Biochemist: The binder covers a largely helical surface of bacterial propane 2-monooxygenase, where hydrophobic patches lie among charged residues and loops.

The target sequence is MTNPQATPRSRQRALKTWSAFGNLGRRPTEYEILTHGLNHTTGRPVPLEMGPDVHGNVWLREHRDATRLRCADWDAFRDPDAMTYGKYVAQQDDQETYVEGLLEQFEREDHDATLGSEAVALLRRALAPSRYLAHGQQMLSAYLQQLASSSYVANCAAFQTADQLRRVQLTAYRTTQLRSAHPRAGFATGERQDWEGADDWQPIRRAVELALVEFDWDRAFVVTNLVVKPVADLLTLSELGRQCAEAGARLDALILENLWIDAQRGWRWTAALTRFLLADEANREVLQGHLDEFAPLGDAMAGSGGRLLATGSGRDAAEIAAAVRTRWGALLAEAGLATAAGPGAGRL

The starting minibinder, 86 residues long, is HHFFFFSDKDTYQIYLFFIIRFFKRFLLRFSRRDNSPRSQKYDEKLLKRMLSQVRQFPSPGFDPEDVLRLFEEILEFFERHFFDHR

The predicted pose of the binder on its target:
């Protein structure tokens, strides 16, 4: 009995799709069709890619293979958002259109000129230098994307990388607008000095720089996605957004809320991958051990971040730091881990 | 502050390789699977963001103009092979 849809060309295309998935036992989703097999090849020559013996590809294979995590099938992992390039582009276009509308409206209202000294100081010390943090997170995420063992993981890290590029651009744009409105506040000229020298930025900078030298997949994933990024995003998107709203920096509160949507998506795939790996209980010792080793970095970030974000009219530094530590601990617990070496509450 | 001078040439070369490779993978995926006007607009925006980084965050041991030229050569290659031949 012949299948009416089984013309030579239609059957050939269908066989390629099903053949790539083997005996899946069901029709693959559009997400699976668009994602499967898209991670780049490091071990053999392919067009438009560097050869297998170049330093970068040797490096990637060595540090991918150095992972202590066990996984029988990395291609079994699925992004809980089922994010494809087309979906990502559409969501980004909607989010960016919304922010562009905010920028136009608040410019017509001369919002930046009406900011009080507390709001200007907060934006100057915490918002403007944060583009250096986003740049560091972009580097970390791009590295994870290159090391990933499946296209499903690689795509998550790729969209996480693109999120940081948007954040860098948007933060720089706001910094330029704030310079125009407050030309003596040090916007657009002081940010590198703060990142490299301001006391309350140094524990955050240190955490990023230590993460940048963790080259094995398992360590890079834990230090980046379970420690540095979630704490940084809680501080510089979520808690900074609240502090901006309280200080009258309404535009930046709304922008940071929009950027927080990206951070929440980044956490969802992070938690999902962590739970996927914990299905093999041998991986618990590896993941929890690395987390316990790196957790002091996240704790130091929360403390200095609390001081960075505190204003005279809002929560004090200790309250903000405690909120970040509590929220970070809750995220780790959601992913199936504990803060064994952290500052106390939320252990187990 | 030895940790805060994490900018040796070999480490930057590794991250530059991965940034370039990330960008190539986005272009290859998009030009082969989705070349709508919205996706092309996003690809151009992504390129601008990547090039802007070179100017914003200069690395010790690398001339920013050499890094910018490398990115532009990669874009020109992809425009010739994926965008101009459609």
């Amino acid at each position: 009995m012949t299948n009416p849809q089984a013309t030579p060309r239609s059957r050939q295309r269908a066989l390629k799709t099903w053949s790539a998935f083997g005996n899946l036992g069901r029709r693959p989703t559009e997400y699976e069709i668009l994602t499967h097999g898209l991670n780049h090849t490091t071990g053999r020559p392919v067009p438009l890619e560097m050869g297998p013996d170049v330093h970068g590809n040797v490096w990637l294979r060595e540090h991918r293979d150095a992972t202590r995590l066990r996984c029988a099938d990395w291609d079994a992992f699925r992004d809980p958002d089922a994010m494809t390039y087309g979906k990502y582009v559409a969501q980004q276009d909607d989010q960016e259109t919304y922010v562009e509308g905010l920028l136009e409206q608040f410019e017509r209202e001369d919002h930046d000129a009406t900011l009080g000294s507390e709001a200007v100081a907060l934006l100057r010390r915490a918002l403007a230098p944060s583009r250096y943090l986003a740049h560091g997170q972009q580097m970390l995420s791009a590295y994870l994307q290159q090391l990933a063992s499946s296209s499903y993981v690689a795509n998550c890290a790729a969209f996480q990388t693109a999120d940081q590029l948007r954040r860098v651009q948007l933060t720089a744009y706001r910094t330029t607008q704030l310079r125009s409105a407050h030309p003596r506040a040090g916007f657009a000229t002081g940010e590198r000095q703060d990142w490299e020298g301001a006391d309350d930025w140094q524990p955050i900078r240190r955490a990023v720089e230590l993460a940048l030298v963790e080259f094995d997949w398992d360590r890079a994933f834990v230090v980046t996605n379970l420690v540095v990024k979630p704490v940084a995003d809680l501080l510089t998107l979520s808690e900074l957004g609240r502090q901006c709203a309280e200080a009258g920096a309404r535009l930046d509160a709304l922008i940071l809320e929009n950027l927080w949507i990206d951070a929440q998506r980044g956490w969802r795939w992070t938690a999902a991958l962590t739970r996927f790996l914990l299905a093999d209980e041998a991986n618990r010792e590896v993941l929890q051990g690395h987390l316990d080793e790196f957790a002091p970095l996240g704790d130091a970030m929360a403390g200095s971040g609390g001081r960075l974000l505190a204003t005279g009219s809002g929560r004090d530094a200790a309250e903000i730091a405690a909120a970040v530590r509590t929220r970070w601990g809750a995220l780790l617990a959601e992913a199936g881990l504990a803060t064994a070496a952290g500052p106390g509450a939320g252990r187990l | 502050h030895h940790f805060f001078f994490f900018s040796d040439k070999d480490t930057y070369q590794i991250y530059l390789f991965f940034i370039i490779r990330f960008f190539k993978r986005f272009l290859l995926r998009f030009s082969r699977r989705d070349n709508s006007p919205r996706s092309q607009k996003y690809d151009e925006k992504l390129l601008k963001r990547m090039l802007s980084q070179v100017r914003q965050f200069p690395s010790p041991g690398f001339d920013p103009e050499d890094v910018l030229r490398l990115f532009e050569e990669i874009l020109e290659f992809f425009e010739r092979h994926f965008f101009d031949h459609r």

Structural biologist: Every structure here, and every gain or loss in binding, is computed rather than measured.

Biochemist: How does p.Phe4Tyr + p.Leu46Tyr fare?

Structural biologist: Predicted affinity falls sharply. In the baseline, the binder's loop residue Phe4 grazes target Glu209, and its Leu46, in helix 2, rests against target Leu165. Tyrosine might crowd the latter site, but the candidate cannot be placed reliably, and neither mutation is isolated.

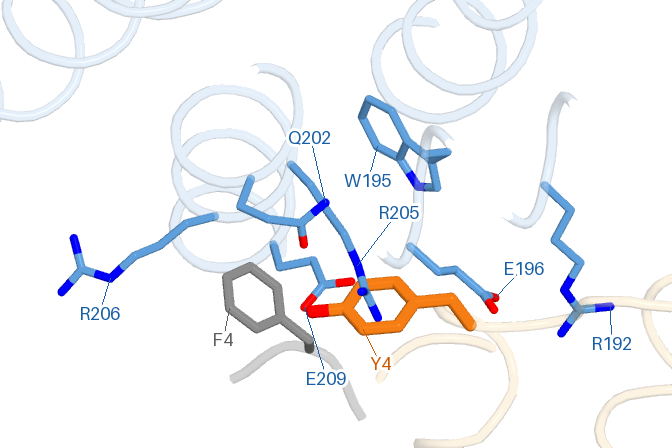
p.Phe4Tyr overlaid on the baseline pose, with the old side chain gray, the new orange, and target residues including Arg205 and Glu209 blue. In every panel, a dashed line is a polar contact in that particular model; the discussion ignores those that don't recur across predictions.

Biochemist: What about p.Asp34Leu, in the loop after helix 1?

Structural biologist: It is predicted to be damaging. Aspartate lies against target Tyr85, whereas leucine only brushes target Gly86, suggesting that the small polar residue fits better.

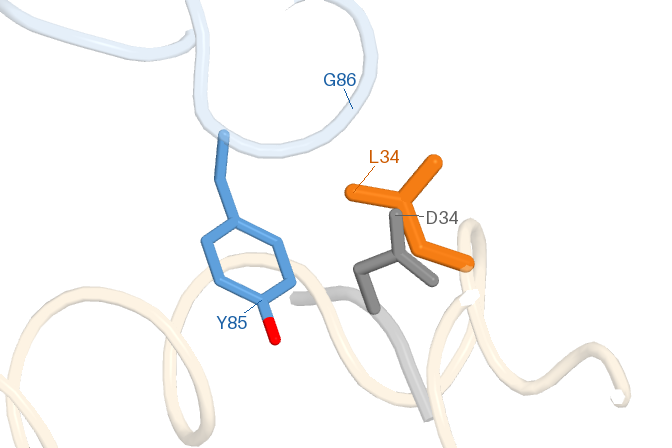
p.Asp34Leu beside target Tyr85 and Gly86.

Biochemist: And p.Lys41Phe, in helix 2?

Structural biologist: Predicted affinity drops steeply. The lysine has no persistent target contact and the candidate has no dependable pose, so contacts don't explain the loss.

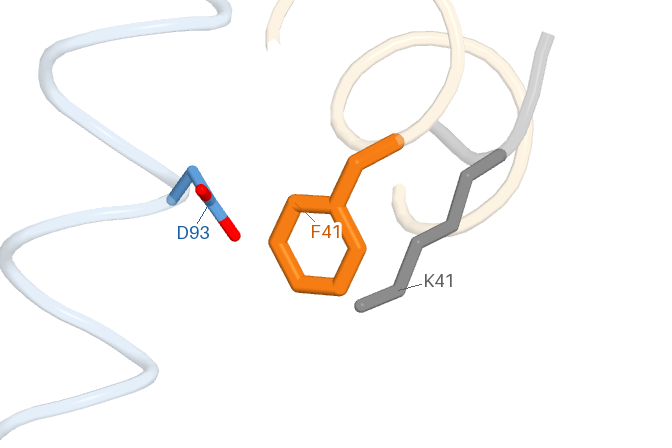
p.Lys41Phe overlaid on the baseline pose, near target Asp93.

Biochemist: What does p.Ile19Leu do in helix 1?

Structural biologist: It is predicted to be tolerated, leaving the baseline unchanged. Isoleucine skims target Gln138 and Met139, and the similarly hydrophobic leucine skims just Gln138.

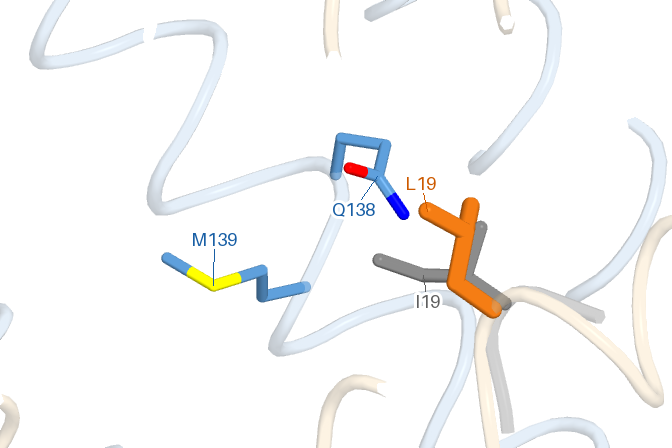
p.Ile19Leu with target Gln138 and Met139.

Biochemist: And p.Phe6Gly, in the opening loop?

Structural biologist: Predicted affinity holds steady, and the baseline stays. Packing on target Val213 disappears, along with some contacts of binder Tyr15 and Phe18. New ones may compensate, including a hydrogen bond from binder Arg25 to target Asn155.

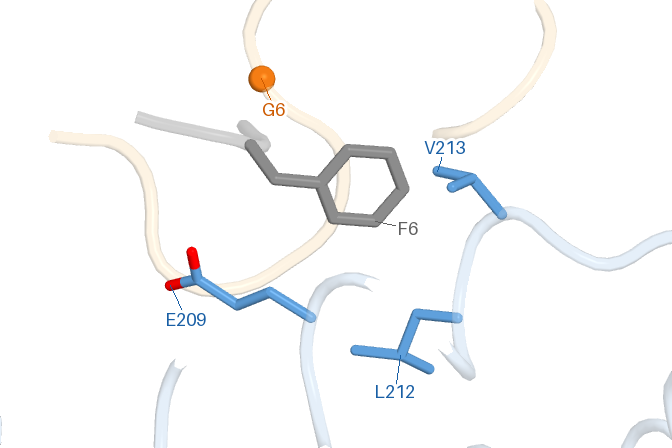
p.Phe6Gly with target Glu209, Leu212 and Val213.

Biochemist: What happens with p.Met50Gln, in helix 2?

Structural biologist: Predicted affinity rises, making this the baseline. Glutamine keeps methionine's packing against target Leu165 and adds a hydrogen bond to target Gln138, so its amide plausibly suits this partly polar site. Binder Phe23, Phe30 and Arg33 also gain contacts.

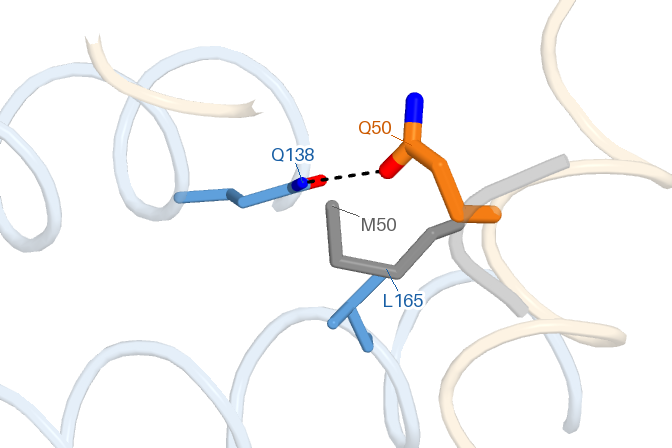
p.Met50Gln with target Gln138 and Leu165.

Biochemist: And next door, p.Arg49Val?

Structural biologist: That is predicted to be severely damaging. Arginine forms a salt bridge with target Glu96 and lies along target Leu165, Arg166 and Gln169. Short, uncharged valine retains only Leu165 and Gln169, so reach and charge probably both matter.

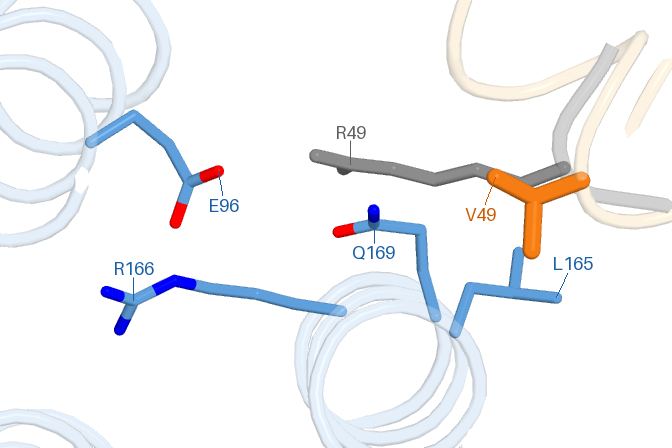
p.Arg49Val with target Glu96, Leu165, Arg166 and Gln169.

Biochemist: How about p.Phe3Pro + p.Arg25Tyr?

Structural biologist: The pair is predicted to be advantageous, and both join the baseline. In helix 1, binder Arg25 contacts target Asn39 and hydrogen-bonds to target His40; tyrosine instead settles against target Leu48, Glu49 and Met50, a loop that may welcome a ring. Binder Pro3 merely grazes target Arg205, giving up phenylalanine's backbone hydrogen bond there and its packing on target Glu209. Neither mutation can be credited alone.

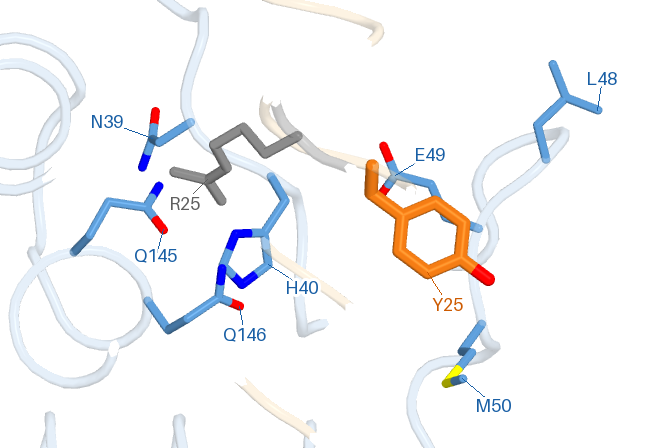
p.Arg25Tyr with target Asn39, His40, Leu48, Glu49 and Met50.

Biochemist: What comes of p.Phe5Leu + p.Phe57Arg, both in loops?

Structural biologist: A large fall in predicted affinity. Binder Phe57 nestles among target Arg131, Tyr132, His135 and Val168. Arginine hydrogen-bonds to Tyr132 but loses the last two and brings positive charge close to Arg131. Repulsion is plausible, although binder position 5 also loses its contact with target Leu212.

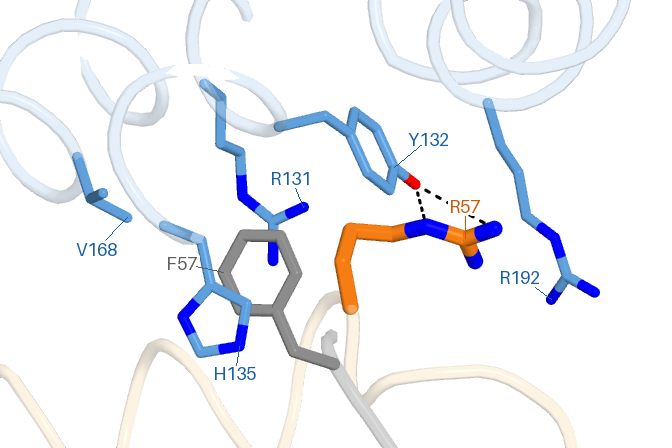
p.Phe57Arg with target Arg131, Tyr132, His135 and Val168.

Biochemist: And p.Tyr12Asn, in helix 1?

Structural biologist: Predicted affinity hardly moves, so the baseline keeps tyrosine. The ring's contact with target Met139 vanishes and appears dispensable.

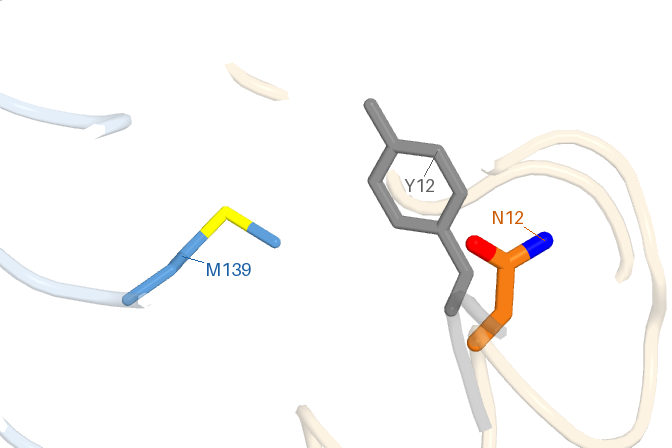
p.Tyr12Asn near target Met139.

Biochemist: What about p.Leu46Asn + p.Gln53Met, in helix 2?

Structural biologist: Together they are predicted to be very damaging. Binder Leu46 sits against target Ala162 and Leu165, while polar asparagine scarcely reaches Leu165. Binder Met53 trades glutamine's hydrogen bond to target Gln138 and packing on target Val168 for contact with target His135. Either loss could be responsible.

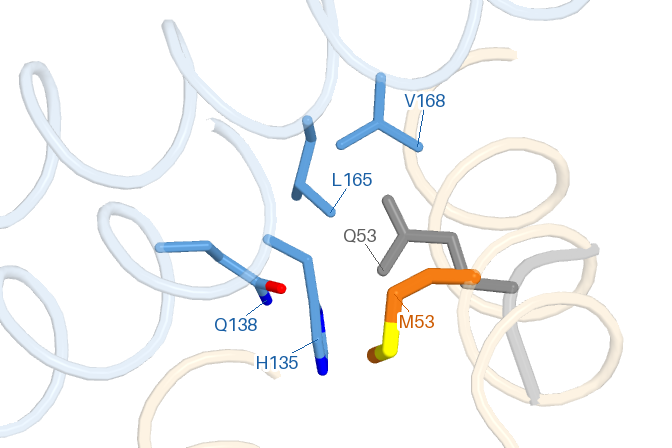
p.Gln53Met with target His135, Gln138, Leu165 and Val168.

Biochemist: How does the loop mutation p.Pro58Trp do?

Structural biologist: Predicted affinity falls a long way. Proline only brushes target Arg192, and tryptophan finds no lasting partner. Binder Arg21 loses a hydrogen bond to target Gln146, but local contacts explain little; perhaps proline's rigidity shapes the loop.

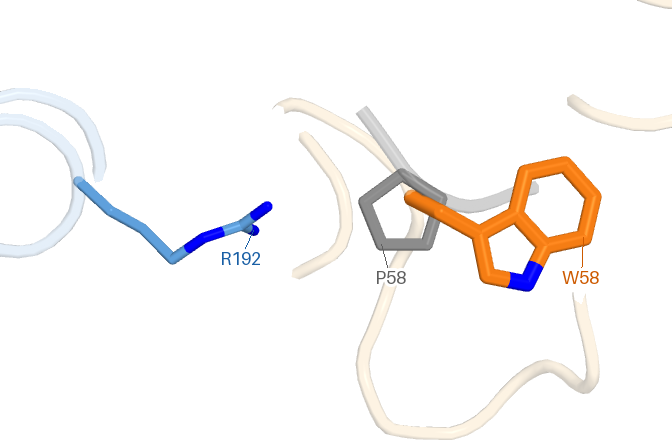
p.Pro58Trp near target Arg192.

Biochemist: And p.Arg38Asn, in helix 2?

Structural biologist: It is predicted to be highly damaging. Arginine stretches over target Val89 and Ala90 and forms a salt bridge with target Asp93. Asparagine presumably lacks the necessary length and charge, though its pose is too uncertain to read.

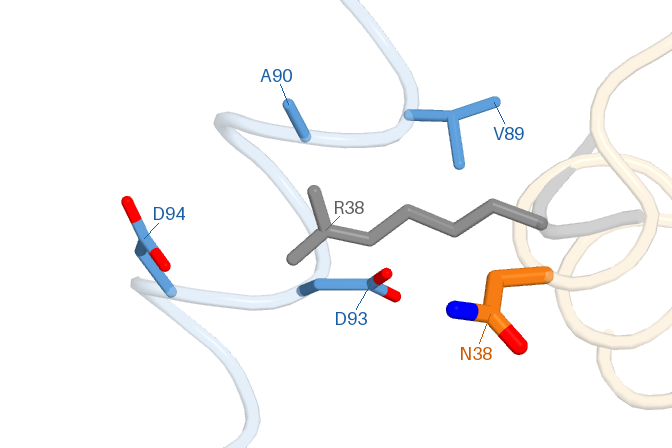
p.Arg38Asn overlaid on the baseline pose, with target Val89, Ala90, Asp93 and Asp94.

Biochemist: What of p.Arg38Ile + p.Gln50Arg?

Structural biologist: Predicted affinity plunges, and no trustworthy pose emerges. Isoleucine cannot form the salt bridge to target Asp93, and binder Arg50 might disrupt the hydrogen bond to target Gln138. Their effects cannot be separated.

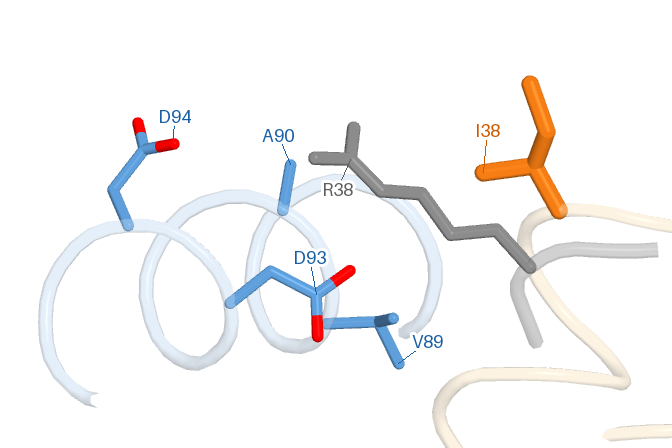
p.Arg38Ile overlaid on the baseline pose, with target Val89, Ala90, Asp93 and Asp94.

Biochemist: Back in the opening loop, what does p.Phe6His do?

Structural biologist: It is predicted to be tolerated, but isn't carried forward. Packing against target Glu209 gives way to a backbone hydrogen bond with it. As with glycine, phenylalanine seems unnecessary here.

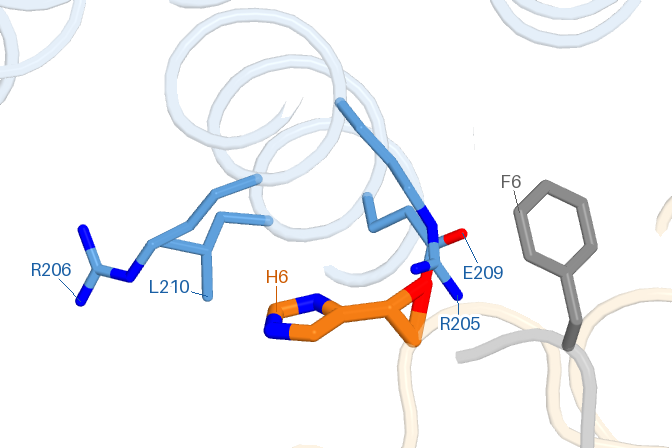
p.Phe6His with the old binder overlaid on the new pose, near target Arg205 and Glu209.

Biochemist: And p.Tyr15His, in helix 1?

Structural biologist: Predicted affinity rises, and this candidate becomes the baseline. Histidine preserves tyrosine's packing on target Met139, Tyr143 and Leu212, and the hydrogen bond to Leu212's backbone. Binder Thr11 now reaches target Leu212 and Val213, and binder Ile14 reaches target Phe215. The smaller ring may let the helix sit closer.

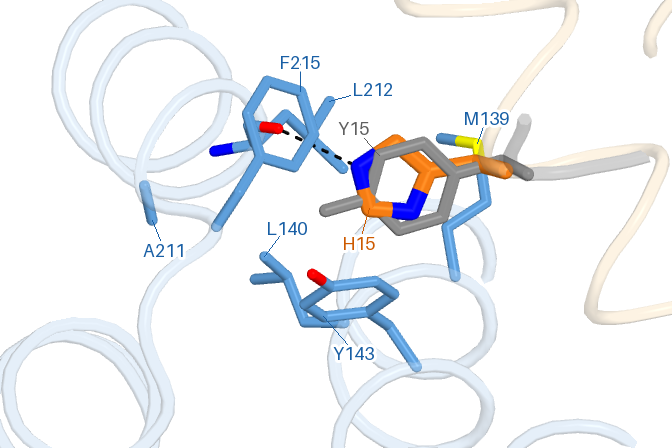
p.Tyr15His with target Met139, Tyr143, Leu212 and Phe215.

Biochemist: Which design is best overall?

Structural biologist: The one carrying p.Phe3Pro + p.Tyr15His + p.Arg25Tyr + p.Met50Gln. It is predicted to bind far better than the start, with a confidently modelled interface.

Its sequence is HHPFFFSDKDTYQIHLFFIIRFFKYFLLRFSRRDNSPRSQKYDEKLLKRQLSQVRQFPSPGFDPEDVLRLFEEILEFFERHFFDHR

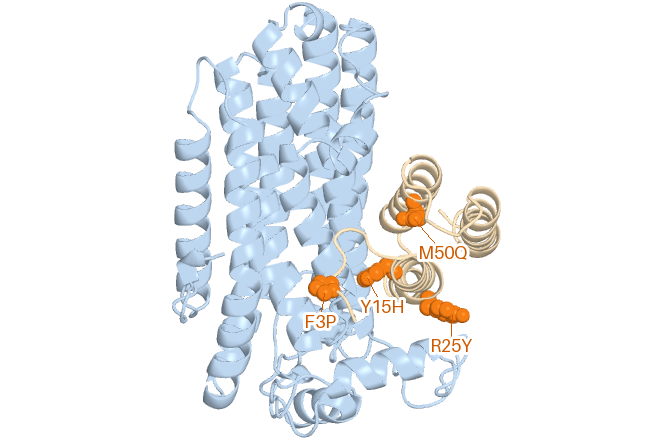
The final complex, with the target pale blue, the binder pale orange and the mutated side chains as orange spheres.

Biochemist: So what does this target want from a binder?

Structural biologist: The predictions favor two helices with hydrophobic centers and well-placed polar groups. On binder helix 1, aromatic Phe18, Phe22, Phe26 and Phe30 cover a surface running from target Trp59 and Tyr143 to Ala158 and Phe159. Histidine is preferred over tyrosine at binder position 15, and Tyr25 is favored at least alongside Pro3.

On binder helix 2, they favor long, positive Arg38 and Arg49 facing target Asp93 and Glu96, and an amide at position 50 for target Gln138. Paired mutations suggest, less firmly, keeping the binder's hydrophobic Leu46, hydrogen-bonding Gln53 and aromatic loop residue Phe57.

Binder positions 6, 12 and 19 accept the substitutions tried. The predictions argue against shortening either arginine, putting leucine at binder position 34, replacing binder Lys41 or Pro58 with a bulky aromatic, and probably placing positive charge beside target Arg131.